User: The target is the Synechocystis ATP-dependent Clp protease adaptor protein ClpS: MATEVLNKPSNSTIRKHAPRYRVLLHNDDFNSMEHVVQTLIQTVAGMTQPQAVDIMMEAHVNGMSLVITCELEHAEFYCETLRSHGLSSTIEPDE

The starting binder is a nanobody: EVQLVESGGGLVQAGGSLRLSCVASGISLSRRVLAWYRQPPGNERDWVATIFDDDTIYADSVKGRFTVSRDNAKNTLYLQMNSLEPEDTATYYCWDFERRIWGQGTLVTVSS

Predicted starting complex, target first:
Amino acid sequence: MATEVLNKPSNSTIRKHAPRYRVLLHNDDFNSMEHVVQTLIQTVAGMTQPQAVDIMMEAHVNGMSLVITCELEHAEFYCETLRSHGLSSTIEPDE
Amino acid sequence: EVQLVESGGGLVQAGGSLRLSCVASGISLSRRVLAWYRQPPGNERDWVATIFDDDTIYADSVKGRFTVSRDNAKNTLYLQMNSLEPEDTATYYCWDFERRIWGQGTLVTVSS
Repeated sequence: MATEVLNKPSNSTIRKHAPRYRVLLHNDDFNSMEHVVQTLIQTVAGMTQPQAVDIMMEAHVNGMSLVITCELEHAEFYCETLRSHGLSSTIEPDE
Repeated sequence: EVQLVESGGGLVQAGGSLRLSCVASGISLSRRVLAWYRQPPGNERDWVATIFDDDTIYADSVKGRFTVSRDNAKNTLYLQMNSLEPEDTATYYCWDFERRIWGQGTLVTVSS
């Protein structure tokens, strides 16, 4: 078993480890609350003002906050767009 | 023991003004993320405004009419409400995001 290399993805295919990613916003003392909130609303489809405020406040209090969980392509787009507006953002696999 | 106590609500005519107070005990309000929320009759609580240090942000529905401020010497958060409309009728609550605590609320009724 330990020496055999299978060419097919047995257990990894069954695990349903769908390529879902968490987009995170990190605390930022340089941007105004207005800028953070407006950037979130403009970037993430369906983001409401109360949701954006909660995300921003959570990042401030806890150091980071979950923006959205989505498939990889959208997560990369959101993260890159947030960063292009001066915000601190990363993505990670959703486990 | 940490407590937030709202006051200053009442009945006011449309176009009028009120100033709400939220007095804290057991914690200092300085350098905290503090917010005002309101609960219209029969509805869920809605976000109104947030303050951290000198930075503020307002819900679109109250921007330009409401002003939040903090007096650290009195350990009190304020909400100055101007140009009140009947839609502003609600129970108003202050919120400390860090401790996740509410006050008991103060009722504002705006008559036409």

Where do they meet?

Reply: On a mostly helical face of ClpS. With each chain numbered sequentially, not by an antibody scheme, the binder's CDR2 residues Thr50, Phe52, Asp55 and Ile57 gather around target Met33. Val33 in CDR1 and Phe97 in CDR3 rest against target Met57, and framework Trp47 covers target Gln49 and Val53. Binder Lys63 and Arg100 form salt bridges with target Glu34 and Glu58, respectively. All structures and binding changes here are computed, with no measurement to confirm them.

User: What does the first step, p.Asp55Glu/p.Phe97Met/p.Arg100His, do to the binder?

Reply: Predicted affinity falls sharply, so the starting design remains the parent sequence. There, binder Asp55 hydrogen-bonds to the backbone of target Met33, Phe97 lies against target Met57, Glu58 and Val61, and Arg100 pairs with that same glutamate. The mutant cannot be placed reliably on ClpS, and no single mutation can be blamed.

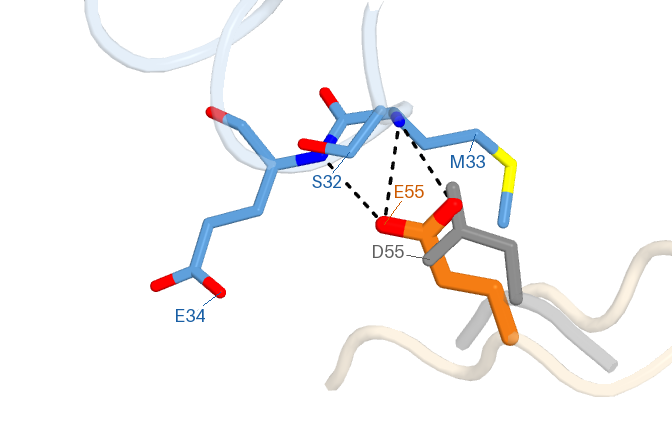
The p.Asp55Glu mutation, with the old side chain gray, the new one orange, and target Ser32, Met33 and Glu34 blue. Dashes in these pictures mark polar contacts in a single prediction; the description keeps to bonds found in a majority of the models.

User: What about p.Glu98Ile in CDR3?

Reply: This design is much less likely to bind, by the model, and is dropped. Binder Glu98 only grazes target Val61, and the isoleucine version yields no trustworthy complex. So faint a contact does not explain the loss.

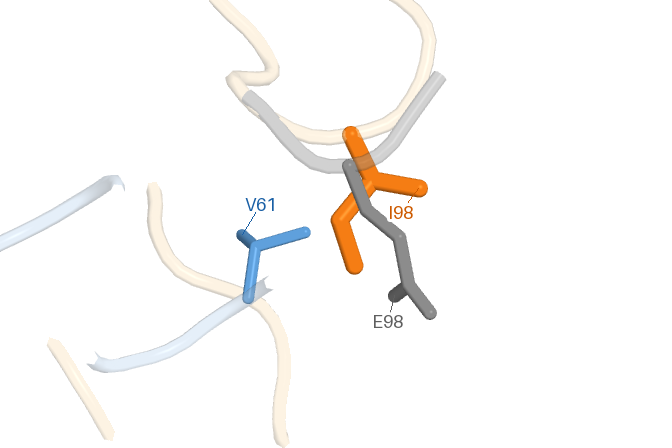
The p.Glu98Ile mutation beside target Val61.

User: How does p.Phe52His in CDR2 fare?

Reply: It is predicted to be neutral and is not kept. Histidine sits against target Met33 and His60, as phenylalanine does, and adds a hydrogen bond to His60 that brings no evident gain.

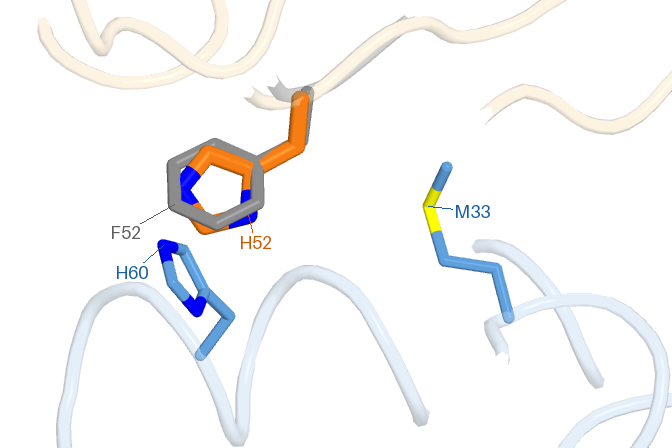
The p.Phe52His mutation with target Met33 and His60.

User: And p.Phe52Lys?

Reply: Predicted binding is stronger, and Lys52 enters the parent sequence. Lysine keeps the contact with target Met33 but leaves His60, while binder Thr50 loses touch with target Met57. Lost contacts do not explain a gain, though a flexible chain may fit this spot more easily than a rigid ring.

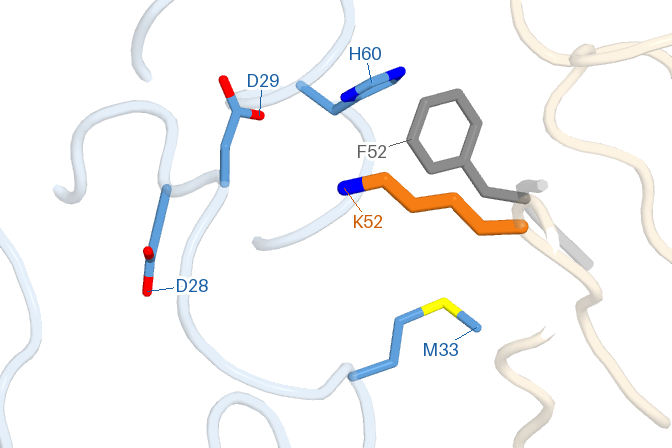
The p.Phe52Lys mutation with target Asp28, Asp29, Met33 and His60.

User: What happens with p.Thr56Phe?

Reply: Predicted affinity hardly moves, so Thr56 stays. Both side chains merely brush target Met33, suggesting that this CDR2 position offers a large ring little to bury itself against.

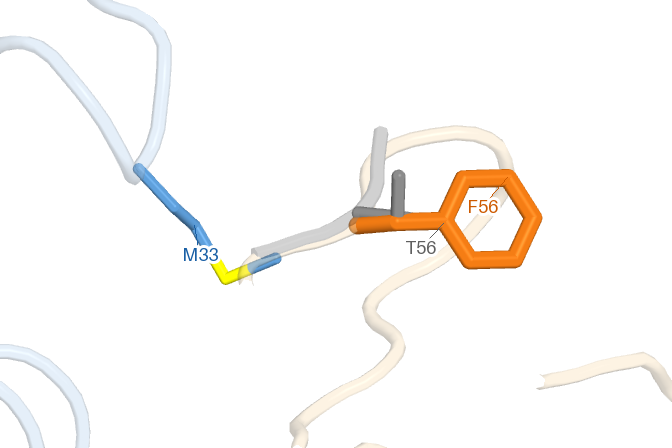
The p.Thr56Phe mutation near target Met33.

User: And p.Phe97Tyr in CDR3?

Reply: This mutation is predicted to be beneficial and is carried forward with Lys52. Either ring lies against target Met57, so the contacts do not reveal why. Tyrosine preserves the aromatic face that suits methionine, and its hydroxyl may be more comfortable in partly polar surroundings.

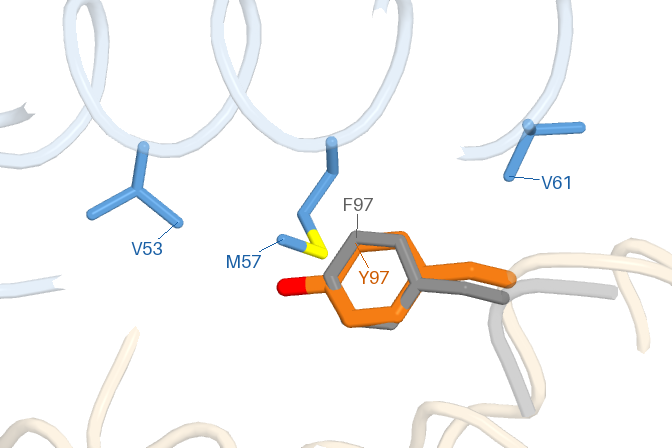
The p.Phe97Tyr mutation with target Val53, Met57 and Val61.

User: What does p.Thr50Val do in CDR2?

Reply: Predicted binding is weaker, and the parent sequence keeps Thr50. Both residues touch target Met33. Valine has nearly the same shape as threonine, with a methyl in place of the hydroxyl, so that hydroxyl may matter in a way the contacts do not show.

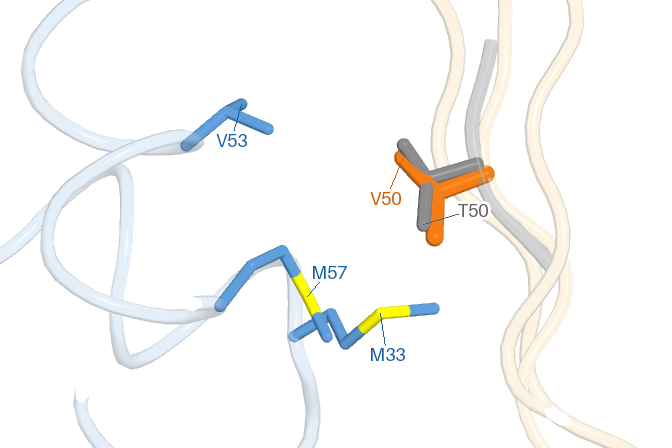
The p.Thr50Val mutation with target Met33, Val53 and Met57.

User: How about p.Val33Ala/p.Lys52Arg/p.Asp55Glu, spanning CDR1 and CDR2?

Reply: Predicted affinity rises, and all three join the parent sequence. The smaller binder Ala33 largely withdraws from target Met57 and His60. Arg52 stays on target Met33 and also reaches His60, with a hydrogen bond. Glu55 retains the bond to the backbone of target Met33, adds one to that of Glu34 and touches Ser32, while binder Ile57 loses target Val37.

Target Met33 and Glu34 begin a helix, where free backbone NH groups generally welcome a carboxylate. Still, this step cannot assign credit to any one mutation.

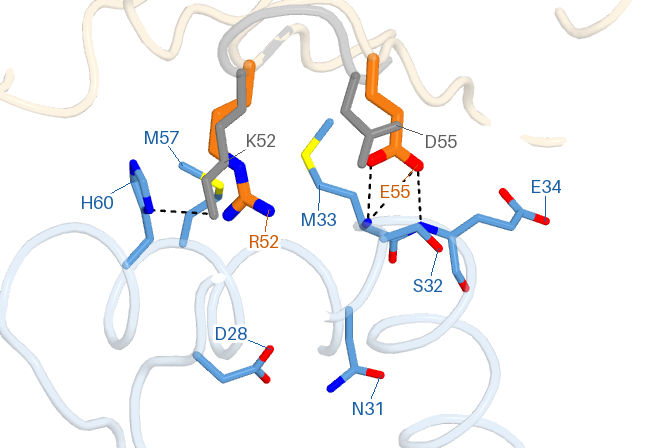
The p.Lys52Arg/p.Asp55Glu mutations with target residues including Ser32, Met33, Glu34 and His60.

User: What if p.Arg52Lys is then made alone?

Reply: The design is about equally likely to bind, by the model, and Arg52 stays. Lysine touches target Met33 and His60 without arginine's hydrogen bond, so the previous gain does not appear to depend on that bond.

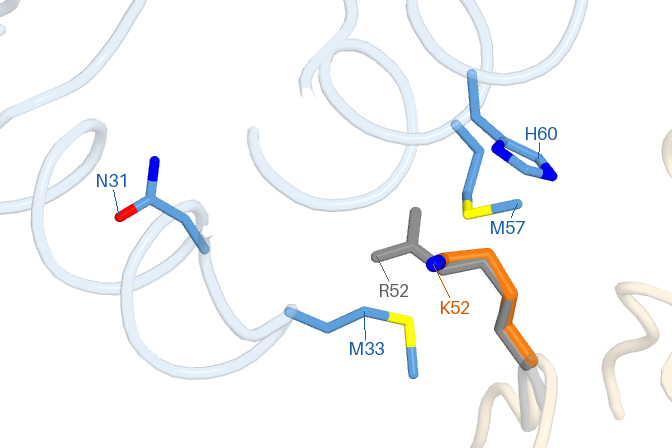
The p.Arg52Lys mutation with target Asn31, Met33, Met57 and His60.

User: And p.Ile51Leu/p.Arg52Lys/p.Arg100Lys?

Reply: The combination is predicted to be neutral and is not adopted. Binder position 51 only skims target Met33 with either residue. Lys52 gives up the hydrogen bond but touches target Met57 as well as Met33 and His60. In CDR3, Lys100 makes a salt bridge with target Glu58, which Arg100 scarcely reaches in the parent sequence. Such pairs often yield little because both charges must shed water, which may apply here.

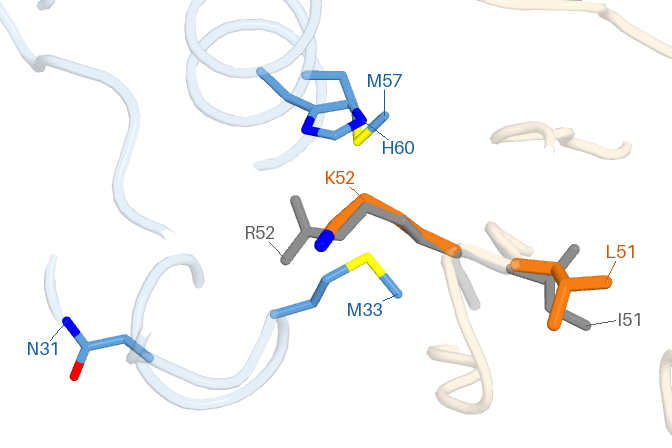
The p.Ile51Leu/p.Arg52Lys mutations with target Asn31, Met33, Met57 and His60.

User: What comes of p.Arg52Ser?

Reply: Predicted binding is about the same, leaving the parent sequence as it is. Serine still touches target Met33 but loses both packing and hydrogen bonding with His60. Neither length nor positive charge seems necessary at this position.

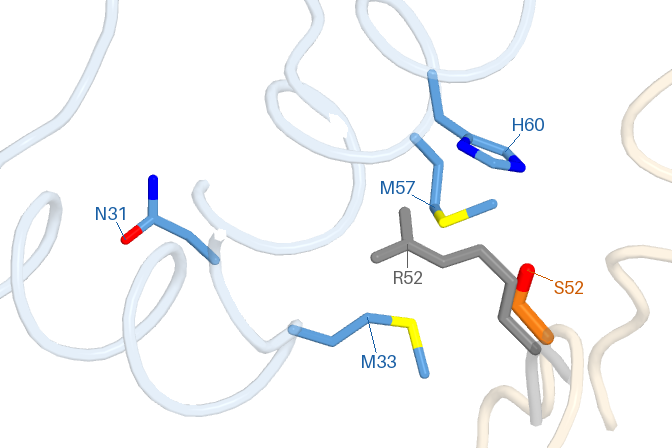
The p.Arg52Ser mutation with target Asn31, Met33, Met57 and His60.

User: And p.Arg52Ser/p.Ile57Val/p.Tyr97Val?

Reply: This step is predicted to be strongly deleterious and is discarded. Binder Ser52 again loses target His60, Val57 keeps target Met33 but loses Glu34, and binder Thr50 comes away from Met33. Val97 touches target Val61 as well as Met57, but has no ring to lay against the methionine. Since Ser52 alone is tolerated, suspicion falls on the other mutations or on the combination.

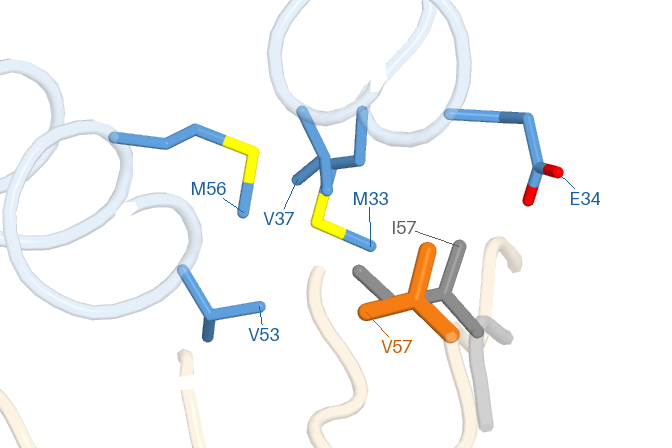
The p.Ile57Val mutation with target Met33, Glu34, Val37, Val53 and Met56.

User: What about p.Ile57Pro in CDR2?

Reply: Predicted affinity falls steeply, so Ile57 remains. Proline holds on to target Met33 but not Glu34. Although binder Arg52 gains contact with target Met57, Glu55 loses its bond to the target's Glu34 backbone, and framework Asp60 loses a hydrogen bond to target Gln49. Proline restricts the backbone and lacks an amide hydrogen, so it may distort the strand that positions these neighbours.

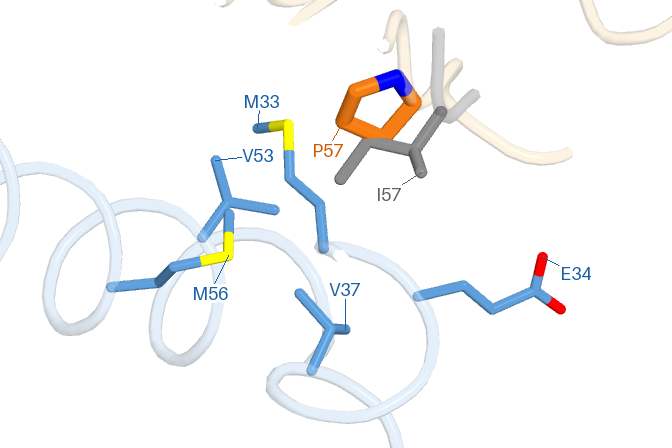
The p.Ile57Pro mutation with target Met33, Glu34, Val37, Val53 and Met56.

User: How does p.Glu55Asp fare?

Reply: Predicted affinity holds roughly level, and Glu55 is retained. The shorter acid still bonds to the backbone of target Met33 but no longer reaches Ser32 or Glu34. Hydrogen bonds from binder Tyr37 to target Asp54 and from binder Arg52 to target His60 also disappear, while binder Ile57 regains target Val37. Either acid seems able to cap the helix.

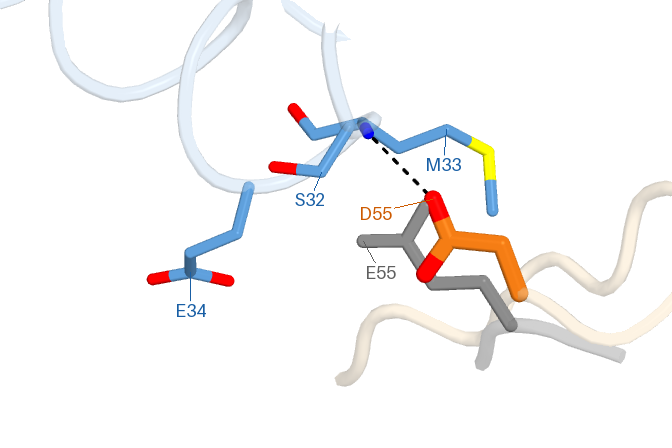
The p.Glu55Asp mutation with target Ser32, Met33 and Glu34.

User: And p.Ile57Val by itself?

Reply: It is predicted to be neutral and is not carried forward. Valine touches target Met33 and Glu34 as isoleucine does, though binder Tyr37 loses its bond to target Asp54. With Ser52 and Val57 each tolerated, p.Tyr97Val becomes the likeliest cause of their triple mutant's large predicted loss, although a combined effect remains possible.

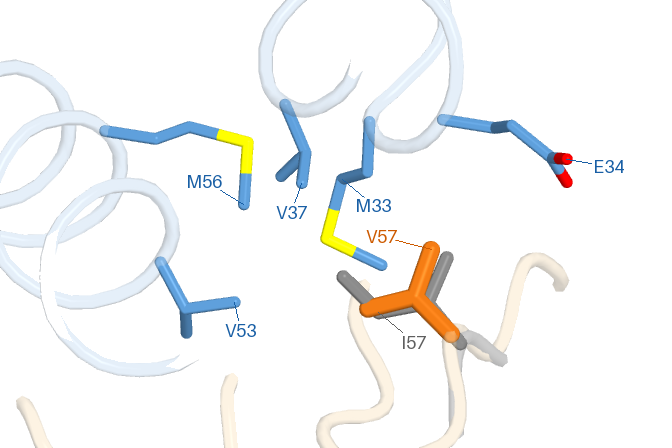
The p.Ile57Val mutation beside target Met33, Glu34, Val37, Val53 and Met56.

User: What about p.Arg52Leu?

Reply: Predicted affinity stays much the same, and the parent sequence keeps Arg52. Leucine rests against target Met33 and His60, as arginine does, but its side chain cannot form the hydrogen bond. Charged, small polar and hydrophobic residues thus all appear to serve here, and each touches target Met33.

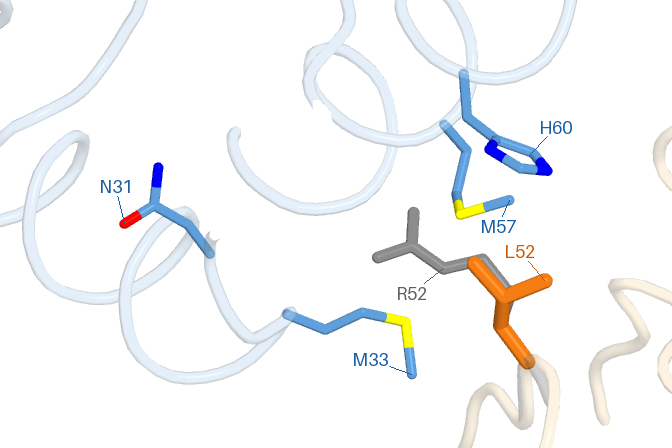
The p.Arg52Leu mutation with target Asn31, Met33, Met57 and His60.

User: What does p.Tyr58Gln do?

Reply: Predicted binding is essentially unchanged, and Tyr58 stays. This CDR2 residue bonds to target Gln49 through its own backbone, which probably explains why the side chain can change. Elsewhere, binder Arg52 and Glu55 lose their bonds to target His60 and Glu34, respectively, and binder Ile57 picks up target Val37.

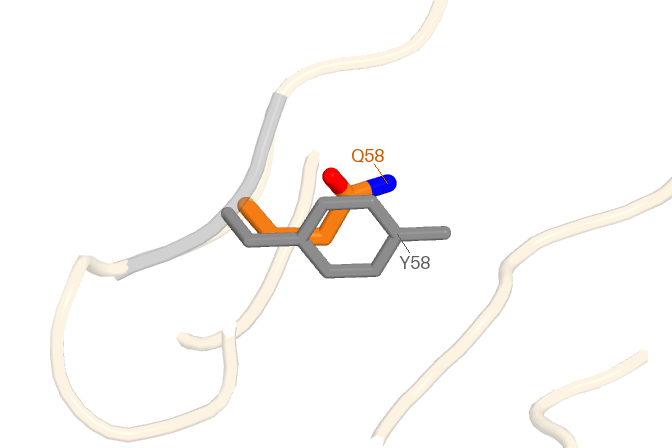
The p.Tyr58Gln mutation, with no target residue near enough to be drawn.

User: Which design comes out best overall?

Reply: The one carrying p.Val33Ala/p.Phe52Arg/p.Asp55Glu/p.Phe97Tyr. Its predicted binding is far stronger than the starting design's, and its interface is modelled with confidence.

Its sequence is: EVQLVESGGGLVQAGGSLRLSCVASGISLSRRALAWYRQPPGNERDWVATIRDDETIYADSVKGRFTVSRDNAKNTLYLQMNSLEPEDTATYYCWDYERRIWGQGTLVTVSS

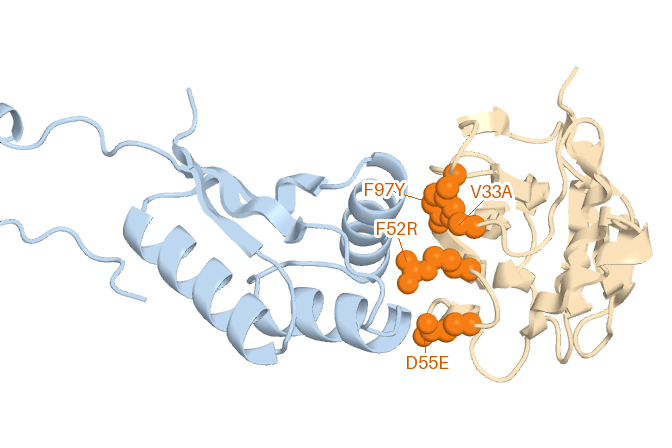
The whole final complex, with ClpS pale blue, the nanobody pale orange, and the side chains that differ from the start as orange spheres.

User: So what does this target want from a binder?

Reply: The predictions favor covering the target's Met33 with binder positions 50, 52, 55 and 57, and its Met57 with an aromatic ring at binder position 97, preferably tyrosine. In CDR2, they favor threonine over valine at 50, either acid at 55 to cap the target helix, and isoleucine or valine at 57. At 52, lysine outdoes phenylalanine, and arginine, serine and leucine perform much like lysine. Around this core, binder Trp47 covers target Gln49 and Val53, the backbones of binder Tyr58 and Asp60 bond to that glutamine, and binder Tyr37 bonds to target Asp54.

Extra bonds to target His60 or Glu58 bring little predicted gain. The predictions argue against proline at binder position 57, isoleucine in place of binder Glu98 and, probably, losing the ring at 97, though that loss is seen only alongside other mutations.